Designing an antibody Fv against an Lrp/AsnC family transcriptional regulator

The starting design is an antibody Fv modelled against an Lrp/AsnC family transcriptional regulator from Pseudomonadota. Its heavy chain (HC) sits across a target helix and the loop and strand that follow, while its light chain (LC) meets the same helix. All structures and outcomes here come from computational predictions assessed at the interface, and none is measured.

Target sequence: MQNLEDSGVITKRVALLDPDKLNIGVTVFVRIKTNQHTYEWLDNFAKGIEKIDEVIELYRMSGDIDYLLRVVVPDIQGFDAVYKRLISIADLADVSSNFAMEKIKYTTKLPLNYAG

Starting design: VH: EVQLVESGGGLVQPGGSLRLSCAASGFNFSLFYMNWVRQAPGKGLEWVGEIASKTFGYTTHYAESVKGRFTISRDDSKNSLYLQMNSLKTEDTAVYYCARPVPFGGDNPDNPNNTDPWGQGTTVTVSS VL: DIVMTQTPLSLSVTPGQPASISCKSSQSLLYSKTISFLNWVLQKPGQSPQRLIYEVSYRDSGVPDRFSGSGSGTDFTLKISRVEAEDVGVYYCMQLFILLTFGQGTKLEIK

Backbone model:
Amino acid sequence: MQNLEDSGVITKRVALLDPDKLNIGVTVFVRIKTNQHTYEWLDNFAKGIEKIDEVIELYRMSGDIDYLLRVVVPDIQGFDAVYKRLISIADLADVSSNFAMEKIKYTTKLPLNYAG
Amino acid sequence: EVQLVESGGGLVQPGGSLRLSCAASGFNFSLFYMNWVRQAPGKGLEWVGEIASKTFGYTTHYAESVKGRFTISRDDSKNSLYLQMNSLKTEDTAVYYCARPVPFGGDNPDNPNNTDPWGQGTTVTVSS
Amino acid sequence: DIVMTQTPLSLSVTPGQPASISCKSSQSLLYSKTISFLNWVLQKPGQSPQRLIYEVSYRDSGVPDRFSGSGSGTDFTLKISRVEAEDVGVYYCMQLFILLTFGQGTKLEIK
């Protein structure tokens, strides 16, 4: 364990938590479009997102949408609150969302067979 | 500049109908819940109803005092909010405001999404 | 429905003196551990309502620092450290947690 931490293969050690027991068992995938593509806009947007604990992933996407967020909340009222915060951060062209109706597979176990 | 402008108020008899409009400008209207709020003469502010944004499927909710008589709709292509008022009663006499209240100001106060715009109101008088 | 109760309903204040307005909600307005969906709004005579405070304690742009908000959950307070003539009007607390409801309003007058 220590040798893997020294090399940086092990970056952190964390507990895996049950989101249902934390009352954050609802996952929403949020798709965002923007008409603004400057570094200043992105920096402001990213900094605002970092302050929203319910947003646990943010990706810049290829294709017809610009960003994808993974949001965890207790219910639709919880998502509504996150949504209102989200649109206050930056000027957005469109925001759409999809609720994950069932978690069929979720793992933090990374595949190791590709490591050379 | 963020603006909300109400229109369509007037004098109407009990049992009558009236349609209010609200023209929005200066922000991306489709992202926001929109609300109607009224104020009877000499009284406080009373929420009338809301209509959700596109993301939440335009669902509506109404105060119990107007449920079944009032209908809120919107046309995002025209940046417009509407209130259809049917079966009007004298107690519906009020100034009607179009409002976009938000719970946050955000880190950038110049962002039009962080403002709390209210229109100037349009007066509805229901009397014989 | 969340009921918002303001006290007092009327307040007459000598210029330069402090004022305090209380607002209580019938249920918690906490969005998260520390954030409550509570705004304060001022309606000056003959004008539309204007937001003063959002998220309990943050002043809107252009609002003087003599205005301060505090509280959490169900109990909230708006304070004016030194009342000025321009502060006259009706103050409303407003919850945005479940739909939108207002307190009854507190009319501030200069003595």
């Amino acid at each position: 364990m220590q040798n893997l931490e020294d090399s940086g293969v092990i970056t952190k050690r964390v507990a895996l938590l049950d989101p249902d027991k934390l009352n954050i068992g609802v996952t929403v995938f949020v798709r965002i479009k923007t008409n603004q593509h400057t570094y200043e806009w992105l920096d402001n947007f990213a900094k605002g997102i970092e302050k929203i604990d319910e947003v646990i992933e943010l990706y810049r996407m290829s294709g017809d949408i610009d960003y994808l967020l993974r949001v965890v909340v207790p219910d639709i009222q919880g998502f509504d609150a996150v949504y209102k915060r989200l649109i206050s951060i930056a000027d957005l062209a469109d925001v759409s969302s999809n609720f994950a109706m069932e978690k069929i597979k979720y793992t933090t176990k990374l595949p190791l067979n590709y490591a050379g | 500049e963020v603006q909300l402008v109400e229109s369509g108020g007037g004098l109407v008899q009990p049992g009558g109908s009236l349609r209010l409009s609200c023209a929005a400008s200066g922000f991306n209207f489709s992202l926001f819940y929109m609300n109607w709020v009224r104020q009877a003469p000499g009284k406080g502010l009373e929420w009338v109803g809301e209509i959700a944004s596109k993301t939440f499927g335009y669902t509506t909710h109404y105060a119990e005092s107007v449920k079944g008589r009032f209908t809120i709709s919107r046309d995002d292509s025209k940046n417009s909010l509407y209130l259809q008022m049917n079966s009007l009663k004298t107690e519906d006499t009020a100034v009607y405001y179009c409002a976009r209240p938000v719970p946050f100001g955000g880190d950038n106060p110049d962002n039009p999404n962080n403002t709390d715009p209210w229109g100037q109101g349009t007066t509805v008088t229901v009397s014989s | 429905d969340i009921v918002m109760t303001q006290t007092p309903l009327s307040l007459s204040v000598t210029p330069g003196q402090p004022a305090s307005i209380s607002c209580k909600s019938s249920q918690s307005l906490l969005y998260s551990k520390t954030i409550s969906f509570l705004n304060w709004v001022l309606q000056k005579p003959g004008q539309s309502p204007q937001r003063l405070i959002y998220e309990v304690s943050y002043r809107d742009s252009g609002v003087p620092d003599r205005f301060s908000g505090s509280g959490s959950g169900t109990d909230f307070t708006l304070k004016i450290s030194r009342v000025e003539a321009e502060d006259v009007g009706v103050y409303y607390c407003m919850q945005l947690f479940i739909l939108l409801t207002f307190g009854q309003g507190t009319k501030l007058e200069i003595k």

Numbering runs sequentially along each chain, with no antibody scheme, and binder residues are marked HC or LC. Target Tyr83 lies at the centre of the site, met by HC Leu31, HC Ser53, HC Thr55 and HC Phe56. Asparagines in CDR-H3 hydrogen-bond to the target backbone at the end of the helix, around Ile87 and Ser88, while the light chain touches target Gln77, Ala81 and Arg85.

Step 1. Does HC Ser53 to Tyr compromise recognition of the target? Prediction: No, recognition is about the same. This CDR-H2 serine donates or accepts a hydrogen bond at target Tyr83, whereas the tyrosine rests against that residue. Nearby, HC Phe56 gains contact with target Phe99, but HC Tyr33 loses its hydrogen bond to target Asp80. These and other shifts seem to cancel, and the starting design stays.

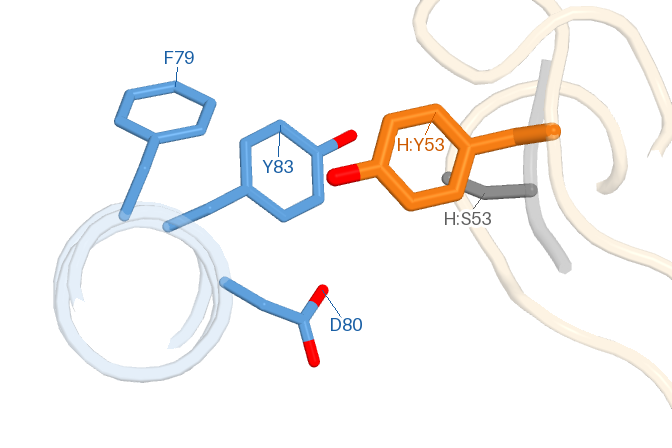
HC Ser53 (gray) to Tyr (orange), with target Phe79, Asp80 and Tyr83 in blue. Each close-up shows one of several predicted models, with close polar atoms joined by dashes; the text goes by what most predictions agree on, which may be fewer bonds.

Step 2. Were the binder to carry HC Ala52 to Gln, how would it fare against the target? Prediction: Likely better than the starting design. Neither side chain at this CDR-H2 position touches the target steadily, so the effect is probably indirect. HC Thr55 now packs against target Val95 and HC Asn113 bonds to the backbone of target Ala90, although LC Glu55 loses its salt bridge to target Arg85. The mutation is carried forward.

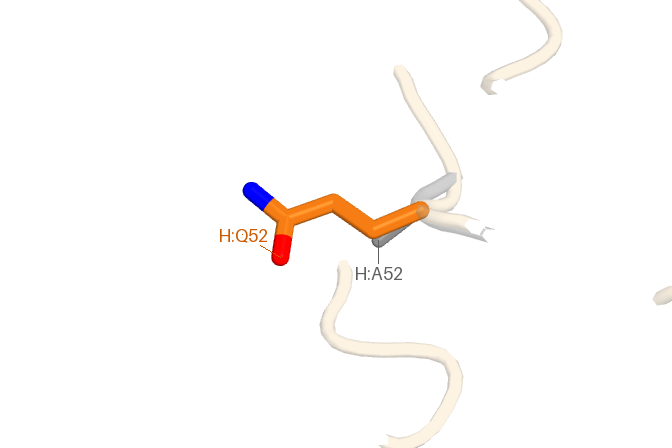
HC Ala52 to Gln, with no target residue near enough to be drawn.

Step 3. In the computational model, does HC Leu31 to Arg tighten or loosen the complex? Prediction: It loosens the complex greatly. This CDR-H1 leucine nestles among target Ile87, Leu92, Asp94 and Val95, and its backbone bonds to target Tyr83. With arginine, the binder cannot be placed reliably, so there are no new contacts to read. A long, charged side chain probably suits this mostly nonpolar patch poorly. Leucine stays.

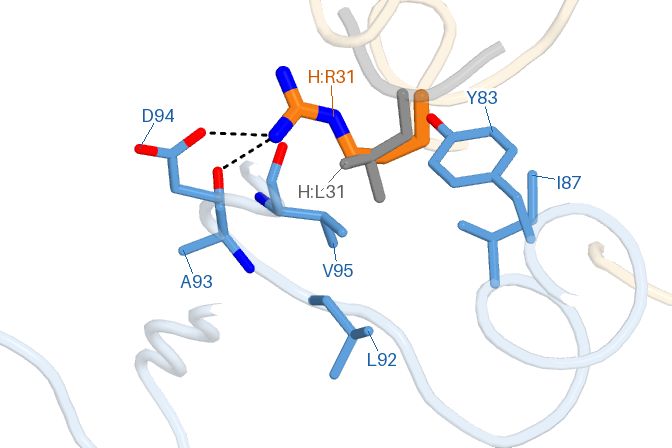
HC Leu31 to Arg, with target Tyr83, Ile87, Leu92, Asp94 and Val95.

Step 4. If the binder carried HC Thr55 to Pro and HC Phe104 to Ile, would binding get stronger? Prediction: No, it would weaken sharply. In CDR-H2, the threonine touches target Tyr83, Val95 and Ser96 and bonds to the Val95 backbone. Proline, which cannot donate a hydrogen bond, keeps only the Tyr83 contact. In CDR-H3, the phenylalanine lies against target Lys84 and Arg85, while isoleucine keeps Arg85 and bonds through its backbone to target Ser88. A salt bridge from HC Lys54 to target Asp94 also goes. Lost contact with the strand is a plausible cause, but neither mutation is tested alone, and both are dropped.

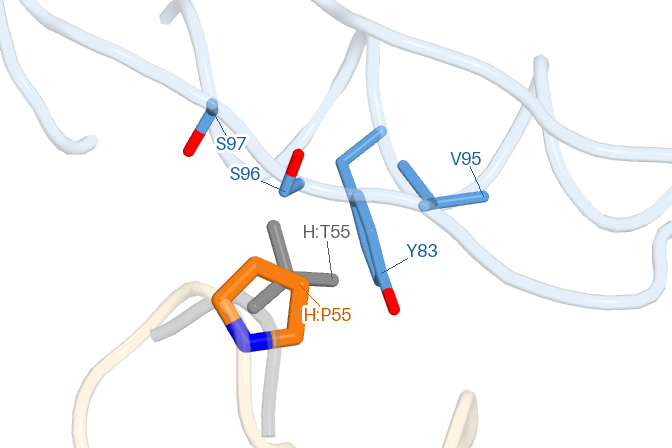
HC Thr55 to Pro, with target Tyr83, Val95, Ser96 and Ser97.

Step 5. Does binding get worse or better with HC Leu31 to Asp? Prediction: Much worse, most likely. In place of leucine's fit against target Ile87, Leu92 and Val95, no trustworthy arrangement of the complex emerges. Since both a positive and a negative charge fare badly here, the patch appears to favor a hydrophobic side chain, which costs less to remove from water. Leucine again stays.

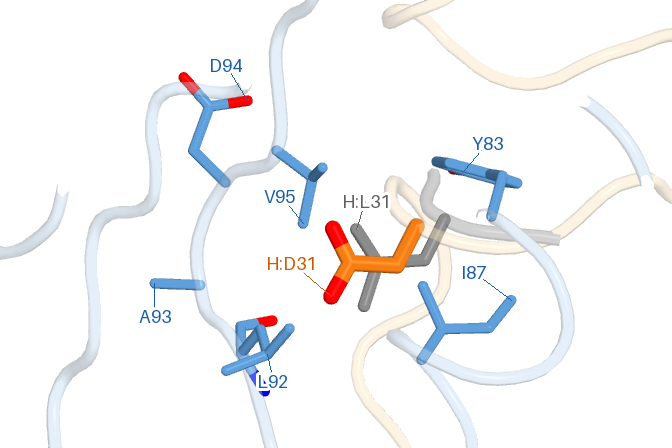
HC Leu31 to Asp, with target Tyr83, Ile87, Leu92, Asp94 and Val95.

Step 6. Does HC Asn113 to Tyr compromise recognition of the target? Prediction: Yes, severely. This CDR-H3 asparagine hydrogen-bonds to the backbone of target Ile87 and Ala90, where the helix gives way to a loop. The tyrosine variant yields no dependable model of the complex. A compact amide suits the exposed backbone at a helix end, and a bulky ring probably cannot take its place. The mutation is set aside.

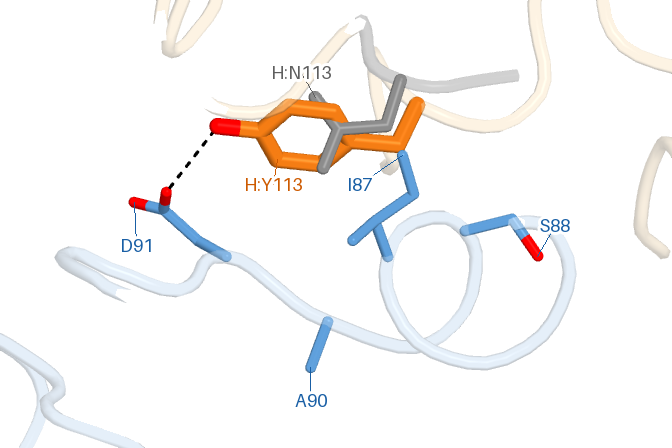
HC Asn113 to Tyr, with target Ile87, Ser88, Ala90 and Asp91.

Step 7. Were the binder to carry HC Phe56 to Val, how would it fare? Prediction: Likely worse than the best design so far. The CDR-H2 ring spreads over target Ile76, Phe79, Asp80 and Tyr83, whereas valine only grazes Phe79. Both side chains are hydrophobic, which suggests that this face of the helix also calls for breadth and reach. Phenylalanine is retained.

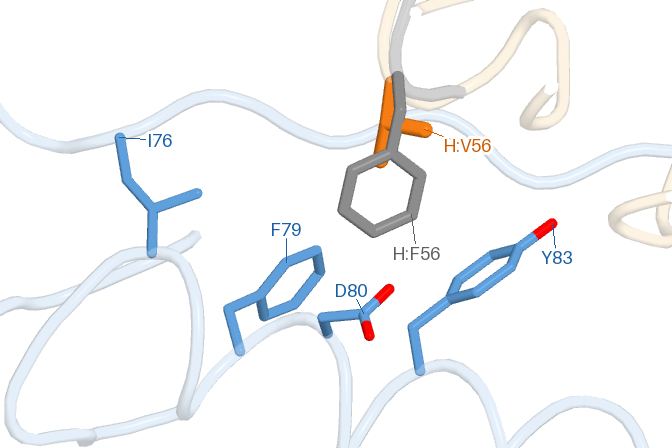
HC Phe56 to Val, with target Ile76, Phe79, Asp80 and Tyr83.

Step 8. In the model, do HC Thr55 to Pro, HC Asp116 to Ser and LC Ile98 to Thr together tighten or loosen the complex? Prediction: They loosen it. Proline again keeps target Tyr83 but gives up threonine's contacts with Val95 and Ser96. In CDR-L3, isoleucine's packing against target Gln77 dwindles to a light touch with threonine. HC position 116, in CDR-H3, has no stable contact before or after. The cost cannot be assigned to any one mutation, and none is kept.

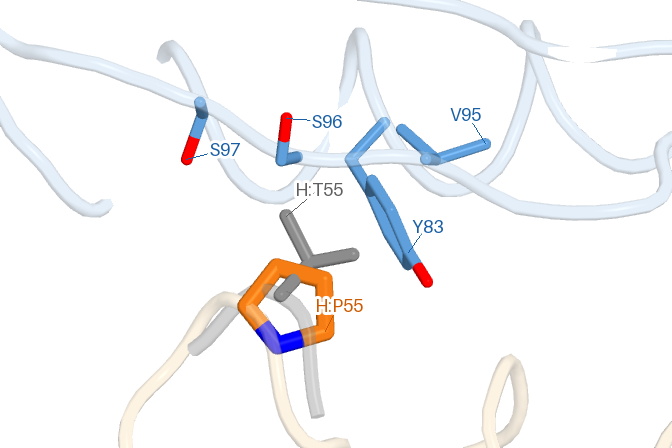
HC Thr55 to Pro, with target Tyr83, Val95, Ser96 and Ser97.

Step 9. If the binder carried HC Tyr33 to His, HC Phe104 to Ile and HC Thr115 to Glu, would binding get stronger? Prediction: Yes, it would. In CDR-H1, histidine preserves tyrosine's hydrogen bond to target Asp80 and its contact with Tyr83, but no longer presses against Asp80 or Lys84. Isoleucine only brushes target Arg85 and Ser88, where phenylalanine lay against Lys84 and Arg85. HC position 115, in CDR-H3, makes no steady contact either way. The backbone of LC Leu96 gains a hydrogen bond to target Lys84, perhaps because smaller neighbours leave the lysine room, while HC Lys54 loses its salt bridge. All three mutations are carried forward as a group.

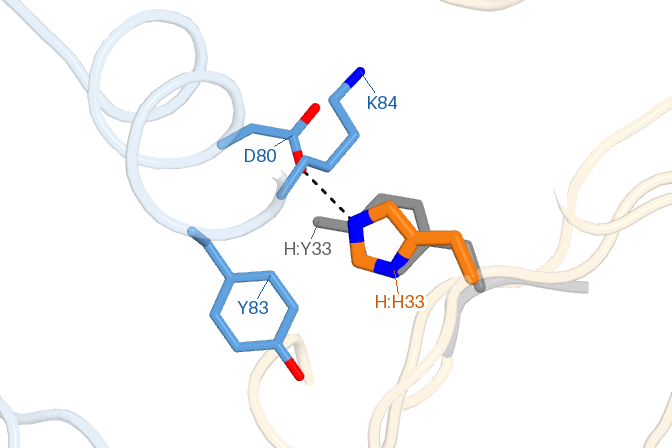
HC Tyr33 to His, with target Asp80, Tyr83 and Lys84.

Step 10. Does binding get worse or better with HC Ile104 to Leu? Prediction: Most likely neither. Both side chains merely skim target Arg85 and Ser88. They are alike in size and hydrophobicity, so moving the branch point presumably matters little where contact is so light. Isoleucine remains in the best design so far.

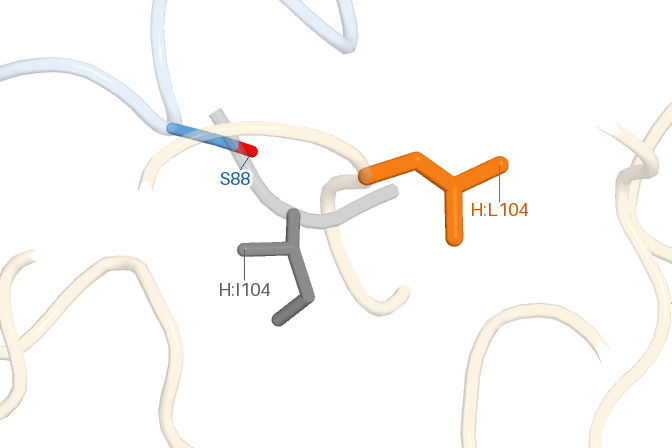
HC Ile104 to Leu, with target Ser88.

Step 11. Do HC Ile104 to Pro and LC Ser36 to Thr compromise recognition of the target? Prediction: No, recognition improves. Proline keeps isoleucine's faint contact with target Ser88 and loses the one with Arg85, while LC position 36 has no steady contact in either form. The gains lie elsewhere in CDR-L1: LC Tyr31 settles against target Gly78 and bonds to its backbone, and LC Ser32 bonds to target Glu54. Either mutation might be steadying a loop, but their effects cannot be separated. Both are kept.

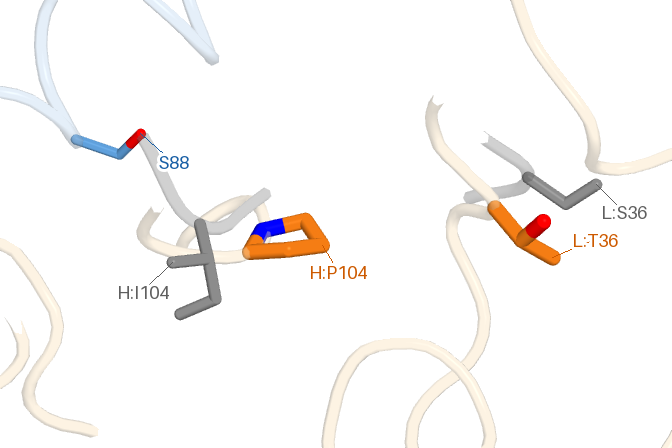
HC Ile104 to Pro and LC Ser36 to Thr, with target Ser88.

Step 12. Were the binder to carry HC Thr55 to Pro, HC Asp107 to Thr and HC Asn114 to Phe, how would it fare? Prediction: Likely far worse than the best design so far. Proline touches target Tyr83 and Val95 and makes a backbone hydrogen bond to Ser97, but lacks threonine's bond to Val95. In CDR-H3, the aspartate's salt bridge to target Lys51 and the asparagine's bond to the backbone of target Ser88 vanish, and neither replacement finds a lasting contact. These polar losses probably add up, though their shares are unknown. All three mutations are dropped.

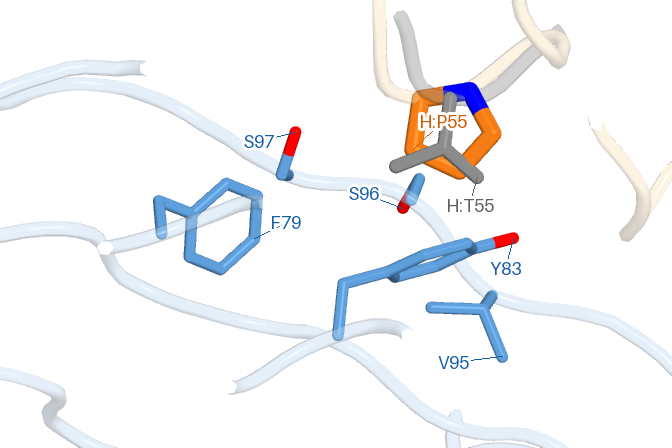
HC Thr55 to Pro, with target Phe79, Tyr83, Val95, Ser96 and Ser97.

Step 13. In the model, does HC His33 to Tyr tighten or loosen the complex? Prediction: It loosens the complex markedly. Tyrosine, the starting residue, keeps the hydrogen bond to target Asp80 and the contact with Tyr83, and adds packing against Asp80 and Lys84. The contacts alone do not explain the decline, although crowding near Lys84 is conceivable. This lone reversal does indicate that histidine matters in the present design, so it stays.

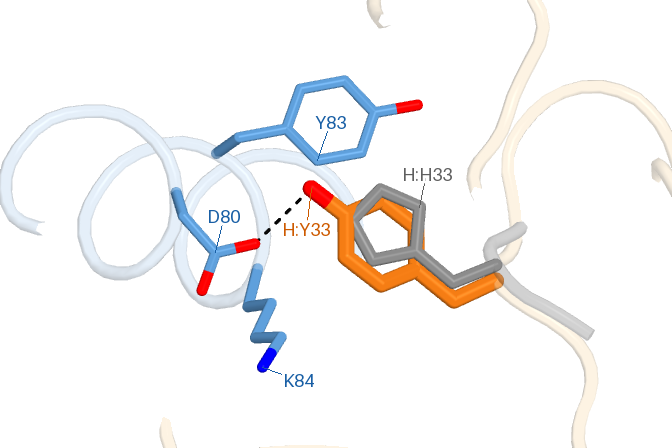
HC His33 to Tyr, with target Asp80, Tyr83 and Lys84.

Step 14. If the binder carried LC Tyr31 to His, would binding get stronger? Prediction: No, it would stay about the same. The CDR-L1 tyrosine bonds to target Glu54 and the Gly78 backbone and leans on Ala81. Histidine keeps Ala81 and bonds to target Arg85 instead, while HC Lys54 regains its salt bridge to target Asp94 and LC Phe37 meets target Lys84. The exchange looks even, and tyrosine is retained.

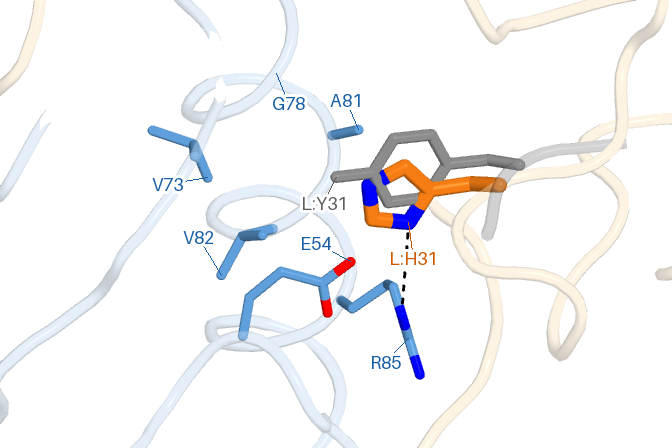
LC Tyr31 to His, with target Glu54, Gly78, Ala81 and Arg85.

Step 15. Does binding get worse or better with HC His33 to Gly? Prediction: Much worse, most likely. Lacking a side chain, glycine loses histidine's bond to target Asp80 and its contact with Tyr83. HC Ser53 also loses its bond to target Tyr83, and HC Thr55 its packing against target Val95 and Ser96, which suggests that histidine helps support CDR-H2. Histidine is kept.

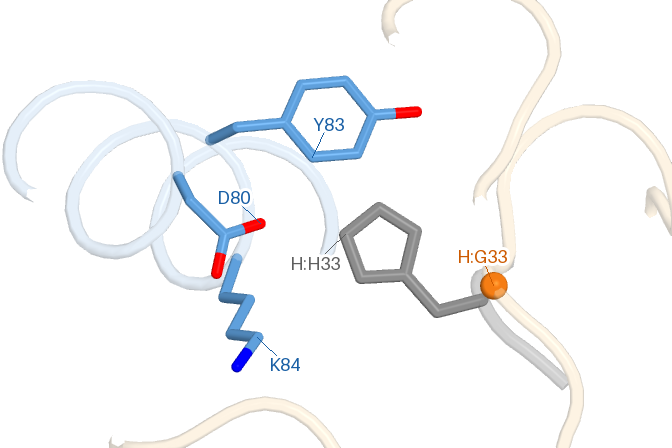
HC His33 to Gly, with target Asp80, Tyr83 and Lys84.

The best design overall is the one from step 11, carrying HC Tyr33 to His, HC Ala52 to Gln, HC Phe104 to Pro, HC Thr115 to Glu and LC Ser36 to Thr. It is predicted to bind far better than the starting design, and its interface is modelled with confidence.

Final design: VH: EVQLVESGGGLVQPGGSLRLSCAASGFNFSLFHMNWVRQAPGKGLEWVGEIQSKTFGYTTHYAESVKGRFTISRDDSKNSLYLQMNSLKTEDTAVYYCARPVPPGGDNPDNPNNEDPWGQGTTVTVSS VL: DIVMTQTPLSLSVTPGQPASISCKSSQSLLYSKTITFLNWVLQKPGQSPQRLIYEVSYRDSGVPDRFSGSGSGTDFTLKISRVEAEDVGVYYCMQLFILLTFGQGTKLEIK

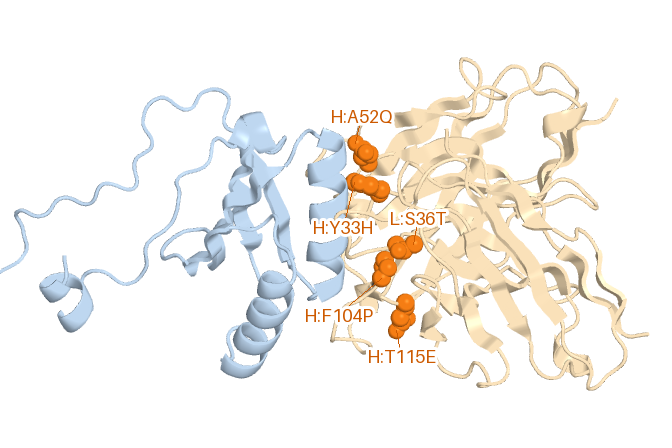
The whole final complex, with the target pale blue, the binder pale orange and the side chains that differ from the start as orange spheres.

What, then, does this target want from a binder? Around target Tyr83, the predictions favor a hydrophobic leucine at HC 31, a broad aromatic ring at HC 56, and a histidine at HC 33 that reaches target Asp80 with less bulk than tyrosine. They also favor small polar side chains that bond to the target backbone: HC Asn113 most clearly, and probably HC Thr55 and HC Asn114, which change only alongside other mutations. The same caution applies to the salt bridge from HC Asp107 to target Lys51.

Where direct contact is faint or absent, the predictions favor HC Gln52 and the pairing of HC Pro104 with LC Thr36. Some contact positions allow a choice, with serine or tyrosine at HC 53 and tyrosine or histidine at LC 31. The predictions argue against a charge at HC 31, a bulky ring at HC 113, a smaller side chain at HC 56, and either tyrosine or glycine at HC 33. Proline at HC 55 is never tested alone, but every combination containing it is predicted to bind more weakly.